The target is the pilus assembly protein PilZ from Pseudomonas marincola.

Target sequence: MDERRQQNRYNTELQLEVYDLHSEEYLGRVVDLSSEGFMLFCNTEIAVDSIIAGRLKCAQTIEGLSDITFGAECLWSRPGADGQHGWAGFHIIDLAEEHEATLQALLKLH

Starting minibinder: RLRRRLARLQEYMAPRMEELGIPTSFLSRLFDRLFKRVDSGDFTADFARHALSQAASDDGFYFLFARIIRRFFQ

This is the structural model for those sequences.
Amino acid sequence: MDERRQQNRYNTELQLEVYDLHSEEYLGRVVDLSSEGFMLFCNTEIAVDSIIAGRLKCAQTIEGLSDITFGAECLWSRPGADGQHGWAGFHIIDLAEEHEATLQALLKLH
Amino acid sequence: RLRRRLARLQEYMAPRMEELGIPTSFLSRLFDRLFKRVDSGDFTADFARHALSQAASDDGFYFLFARIIRRFFQ
């Protein structure tokens, strides 16, 4: 008996992507999100302790939802089995006050 | 590790301050004080917040950077 088998989980259906703010380069897809940080499945090796300026975008068009710009420190980075992709965890250190509401809205959908 | 994290923070903040029209000399002077305190072994997050409060000439800039510093040392 598994009470969670039929639960709809927005975090598996919500496609959140991160782009470098300055170069607009695609960095990866968000695979976990909280008010303090996120985990990224990424195409690029990201150095631990590096700080990125990023843009968080929802690939789906959601009414009333805008992009979020932020700064985040990479806490850990791990290469994937295929050698082309990897995983990285980030701590958000810079988030505009007006974007905090948008992040909370994403967390409710997520 | 702290010195490296501070260097990365300075690099991040430089273009952000440029976007706001804040002289990069302000950032350099602030971080020189922070690095000196790290090198002497007496660094604390409270020192960083205090140094910012003494250097900031605009309350808006103070509150922005205070939030970043608080989260960075969290």

All structures and binding outcomes here are computed predictions, with no laboratory measurements behind them.

## Mutant 1

Problem: In the starting binder, our first reference, R16 (helix 1) forms a salt bridge with target D94, F72 (helix 4) rests against target I51, and loop residue I22 makes no lasting contact. What do R16I, I22L and F72V do?

Solution: The mutant is predicted to bind far more weakly, with no reliable placement on the target. Valine may be too short to cover target I51, though the replacements cannot be judged separately.

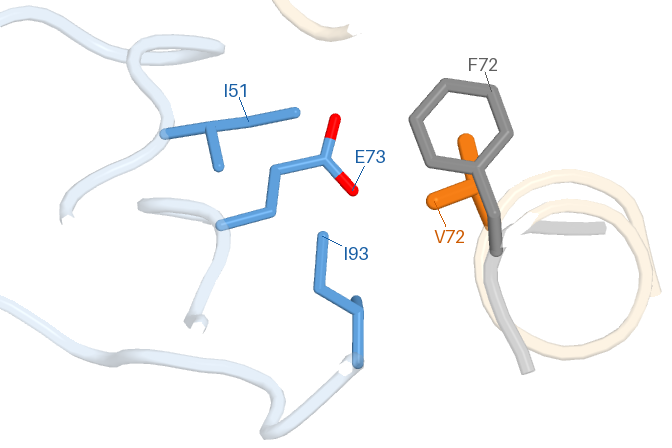
F72V near target I51, E73 and I93, with the old side chain gray, the new one orange and target residues blue. Each close-up shows one of several predicted models, with close polar atoms joined by dashes; the description keeps to bonds found in a majority of the models.

## Mutant 2

Problem: Binder R1 grazes target D49, R8 lies against target I51, and R16 pairs with target D94. How does R1K, R8E and R16Y compare?

Solution: Predicted binding is sharply reduced, and the model finds no convincing complex. Removing positive charge and adding a glutamate may suit this acidic surface poorly.

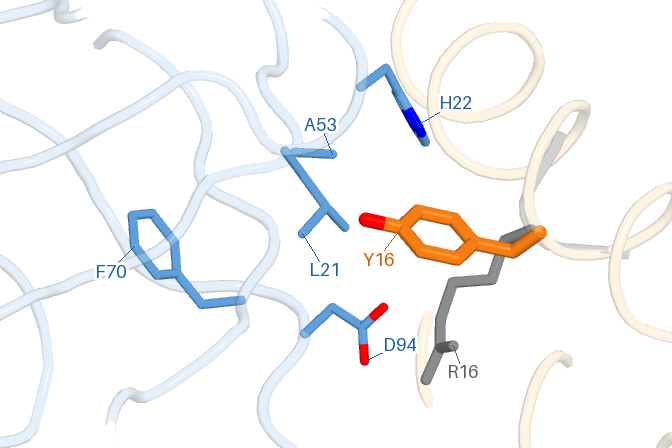
R16Y overlaid on the reference pose, near target H22, A53 and D94.

## Mutant 3

Problem: Binder R5, in helix 1, leans on target D49 and forms a salt bridge with target E73. What happens with R5Y plus R1N, at the tip beside target D49?

Solution: This pair scores far below the reference and has no trustworthy pose. Neither new side chain is positive, so lost attraction to those carboxylates is a plausible cause.

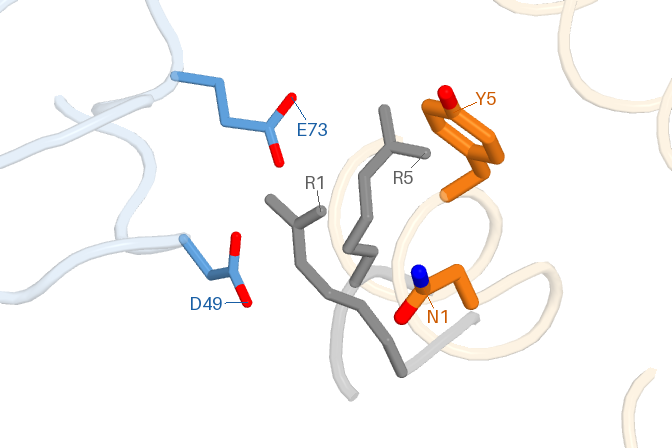
R5Y and R1N overlaid on the reference pose, near target D49 and E73.

## Mutant 4

Problem: Binder Y12, in helix 1, covers target I51, I52, A53, G71 and D94, hydrogen bonding to the last. I68, in helix 4, also touches target D94. What follows from Y12H and I68L, with R5K beside target E73?

Solution: By the model, binding is much less likely, and the placement is uncertain. Histidine may cover too little of the patch, but the other replacements could matter as much.

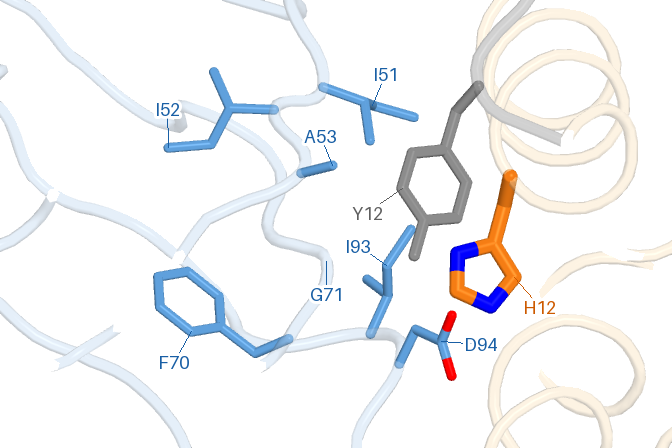
Y12H overlaid on the reference pose, near target I51, A53, G71 and D94.

## Mutant 5

Problem: Along binder helix 1, R4 forms a salt bridge with target D49, while L9 and Y12 press on target I51. How do R4Q, L9K and Y12L fare?

Solution: They are predicted to bind much worse, without a dependable pose. Likely costs include a lost ion pair, a charge beside a greasy side chain, and the missing tyrosine ring.

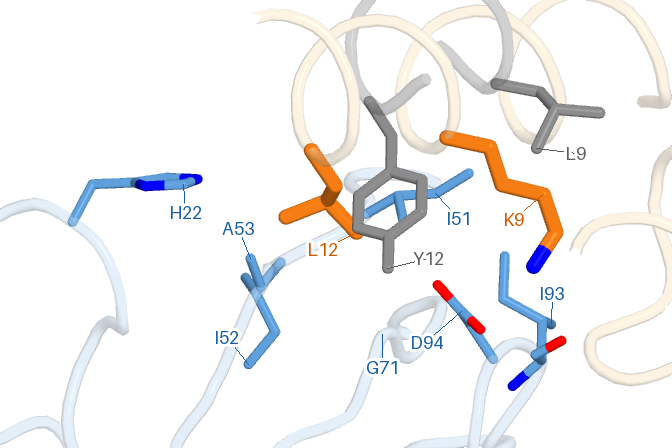
Y12L and L9K overlaid on the reference pose, near target I51, A53 and D94.

## Mutant 6

Problem: Binder R8 lies against target I51, whereas E18 (helix 1) and I69 (helix 4) have no steady partner on the target. What do R8N, E18I and I69L bring?

Solution: Predicted binding is improved, and this mutant becomes the reference. N8 still touches target I51 and adds a hydrogen bond to the backbone of target D49, a job suited to a short amide. That may explain the gain, although I18 and L69, still without steady contacts, could help indirectly.

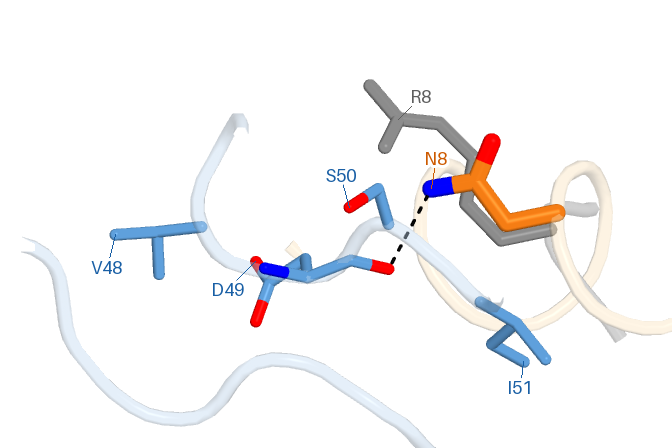
R8N near target V48, D49, S50 and I51.

## Mutant 7

Problem: Binder R4 pairs with target D49, and both Y12 and I68 meet target D94. What is the effect of R4F, Y12F and I68T?

Solution: The mutant falls far below the reference, and no clear binding mode emerges. Phenylalanine keeps the ring at position 12 but lacks the hydroxyl for bonding to target D94. That loss, or the lost salt bridge, may contribute.

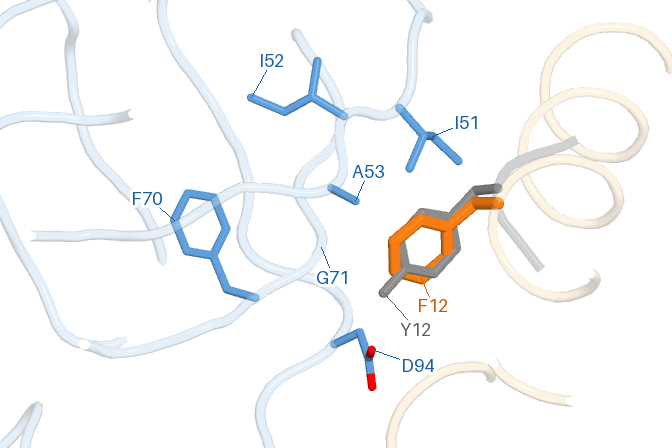
Y12F near target I51, A53, G71 and D94.

## Mutant 8

Problem: Binder R71, in helix 4, makes a backbone hydrogen bond with target H91 and lies on target I93. What if R71Y joins Y12P and I68P, both beside target D94?

Solution: Much weaker binding is predicted, with no credible pose. Proline cannot donate a backbone hydrogen bond, so it probably distorts both contacting helices.

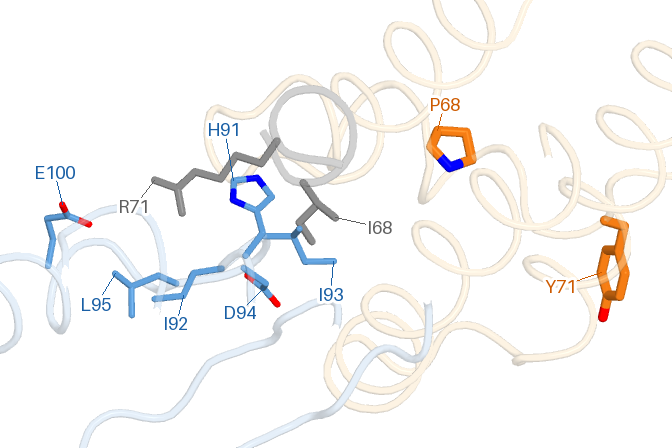
R71Y and I68P overlaid on the reference pose, near target H91, I93 and D94.

## Mutant 9

Problem: Binder R16 has its salt bridge to target D94, and loop residue D42 has no regular contact. Where do R16I and D42T leave the design?

Solution: Predicted binding is essentially unchanged, so the reference stays. I16 only brushes target D94 and T42 gains no contact, but binder R67 now forms a salt bridge with that aspartate, perhaps compensating. This suggests R16I alone did not sink mutant 1.

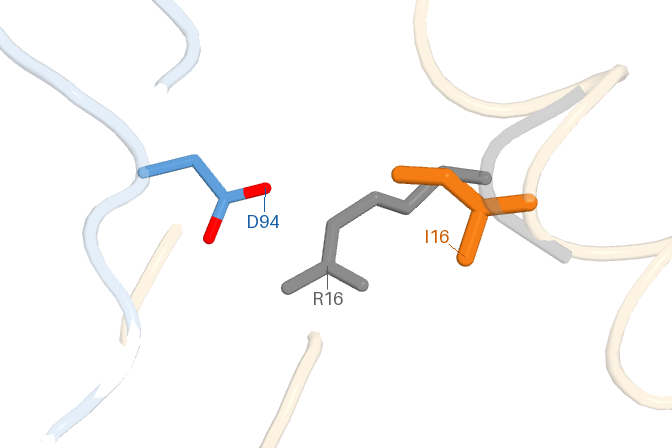
R16I beside target D94.

## Mutant 10

Problem: Binder R67, in helix 4, hydrogen bonds to the backbone of target L95 and pairs with target E97. What comes of R67N, with Y12W and I68M next to target D94?

Solution: The model rates binding far less likely and cannot place the binder with confidence. Tryptophan may fit the tyrosine's site poorly, and asparagine cannot supply a salt bridge.

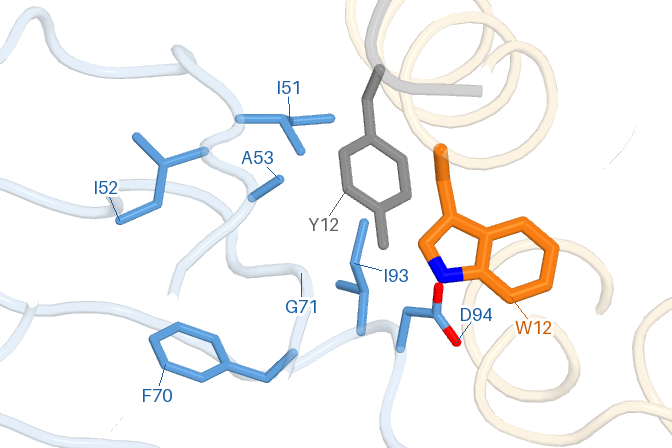
Y12W overlaid on the reference pose, near target I51, A53, G71 and D94.

## Mutant 11

Problem: Binder P15, in helix 1, just reaches target H22, while K36, in helix 2, makes no stable contact. What do P15Q and K36D do?

Solution: The mutant is predicted to bind more tightly and takes over as the reference. Q15 settles against target H22, and binder E19 gains a hydrogen bond to the same histidine. Removing proline may let the helix lie closer, though D36, still making no contact, could share the credit.

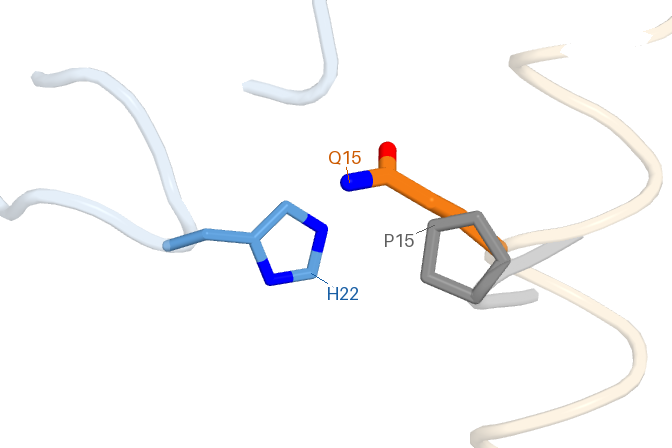
P15Q beside target H22.

## Mutant 12

Problem: Binder Q15 touches target H22, R67 now skims target I93 through E97, and F72 covers target I51 and I93. How do Q15Y, R67H and F72H perform?

Solution: Predicted binding drops steeply, leaving no well-defined complex. A polar histidine is probably a poor partner for the isoleucines, but its effect is not isolated.

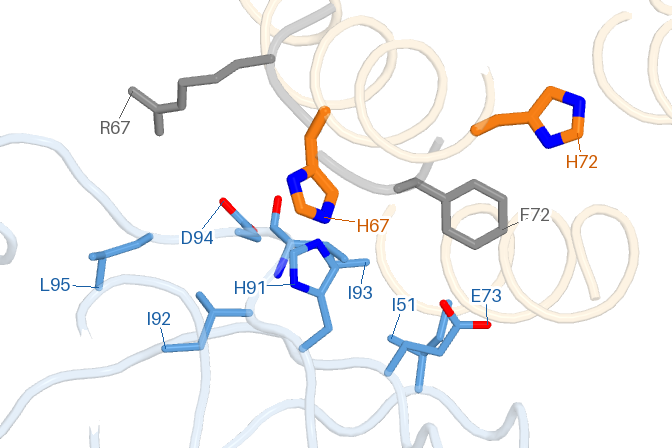
R67H and F72H overlaid on the reference pose, near target I51, I93, D94 and L95.

## Mutant 13

Problem: In binder helix 4, I68 touches target D94, R71 engages target H91, I93 and E100, and F72 spans target I51 and I93. What about I68R, R71N and F72W?

Solution: This combination is predicted to bind far worse. R68 contacts target D94 and A96, but N71 merely grazes target H91, losing the hydrogen bond, the packing and the salt bridge to target E100. W72 keeps only target I93, and binder Y12 loses target I52. These losses probably outweigh the added contact.

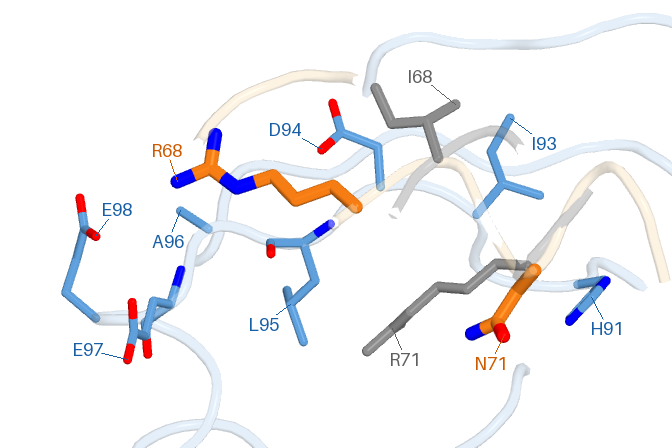
R71N and I68R near target H91, I93, D94 and A96.

## Mutant 14

Problem: Binder N8 bonds to the backbone of target D49, and both N8 and L9 touch target I51. What do N8E and L9I change?

Solution: The mutant scores well below the reference, a large drop with no reliable pose. As in mutant 2, glutamate at position 8 may be repelled by target D49. Branched isoleucine might also fit less well than leucine.

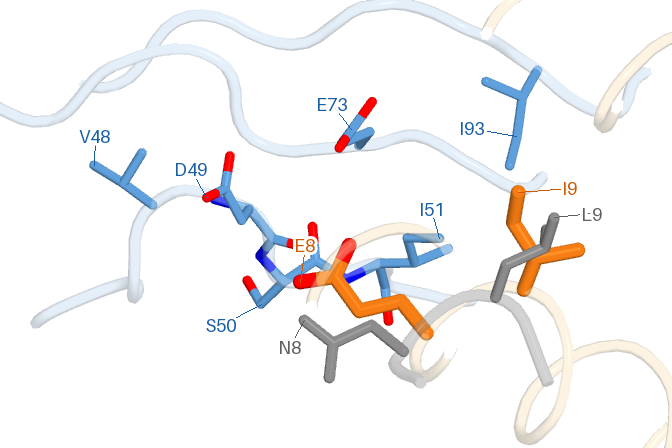
N8E and L9I overlaid on the reference pose, near target D49, I51 and E73.

## Mutant 15

Problem: Binder Y12 now hydrogen bonds to the backbone of target G71 as well as to target D94, which I68 touches and L64 (helix 4) grazes. How do Y12H, L64I and I68V compare?

Solution: Predicted binding is reduced. H12 keeps target I51 and the bond to D94 but loses I52, A53 and G71. Binder V68 retains its contact, I64 has none, F72 leaves target I51, and R67 gains a salt bridge with target E100. The smaller ring's poorer coverage likely contributes to the decline.

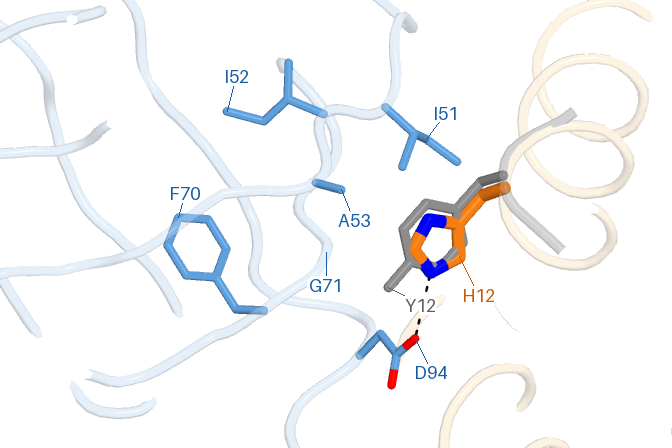
Y12H near target I51, I52, A53, G71 and D94.

## Mutant 16

Problem: Binder Y12 spans the patch from target I51 to D94, with L64 at its edge. What happens with Y12R and L64I?

Solution: Binding becomes far less likely by the model, which settles on no firm placement. Arginine could in principle pair with target D94, but a flexible, charged chain probably cannot replace a ring on this partly nonpolar patch.

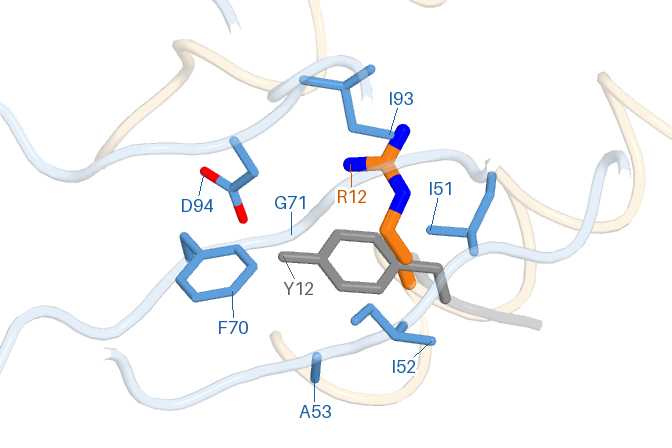
Y12R overlaid on the reference pose, near target I51, A53, G71 and D94.

## Mutant 17

Problem: Binder R4 and R5 pair with target D49 and E73, respectively, and I68 rests on target D94. What results from R4S, R5P and I68L?

Solution: The mutant is predicted to bind much more weakly, and its pose is unresolved. Neither serine nor proline can form those salt bridges, and proline may also disturb helix 1.

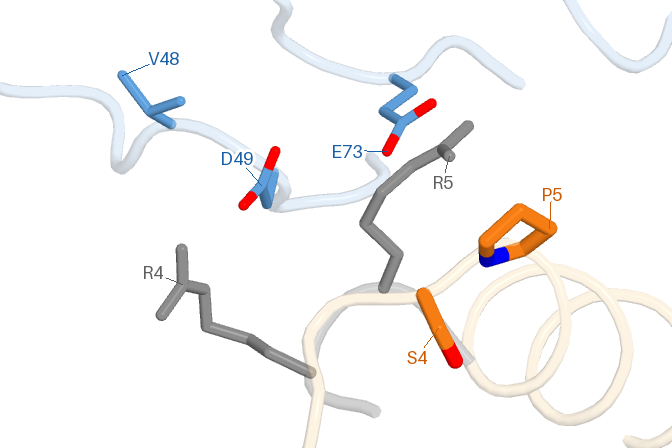
R5P and R4S overlaid on the reference pose, near target V48, D49 and E73.

## Mutant 18

Problem: Binder S40 (helix 2), A56 (a loop) and F63 (helix 4) have no consistent target contacts. What do S40A, A56P and F63D do?

Solution: The mutant scores about level with the reference, which is retained. The new residues make no steady contacts either, which may explain the tolerance, although binder Y12 loses touch with target I52.

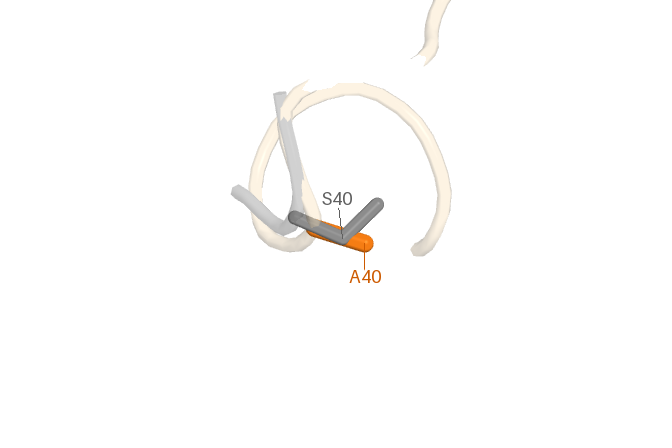
S40A, with no target residue close enough to draw.

## What this target wants

The best design is mutant 11, carrying R8N, P15Q, E18I, K36D and I69L. It is predicted to bind far better than the start, with a confidently modelled interface.

Final sequence: RLRRRLANLQEYMAQRMIELGIPTSFLSRLFDRLFDRVDSGDFTADFARHALSQAASDDGFYFLFARILRRFFQ

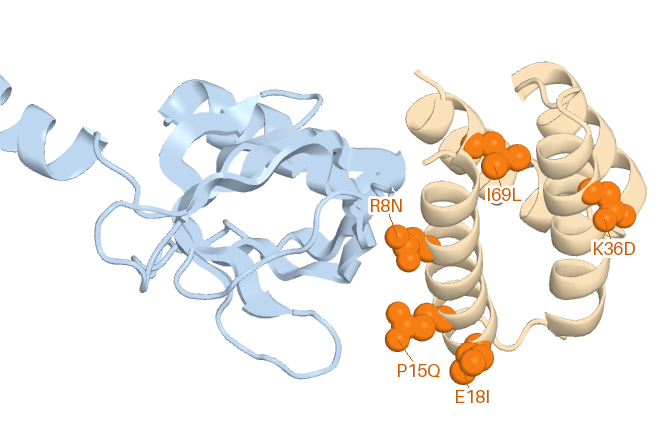
The final complex, with the target pale blue, the binder pale orange and side chains changed from the start as orange spheres.

The predictions favor a nonpolar center on binder helices 1 and 4: L9 and F72 against target I51, F72 also on target I93, and I68 against target D94. Tyrosine at position 12 both covers the patch and hydrogen bonds to target G71 and D94. Every mutant replacing Y12 or F72 scores lower, though always alongside other replacements.

Around that center, the model favors arginines facing acids: binder R1 and R4 at target D49, R5 at target E73, and R71 at target E100, with R71 also holding target H91 and I93. Binder R16 pairs with target D94 but appears replaceable when R67 steps in. Neutral amides suit binder positions 8 and 15, reaching the target's D49 backbone and H22, where binder E19 adds a hydrogen bond.

The predictions argue against glutamate at binder position 8, prolines in the contacting helices, a charge or polar ring in place of L9 or F72, and removing the arginines at positions 4, 5 and 71.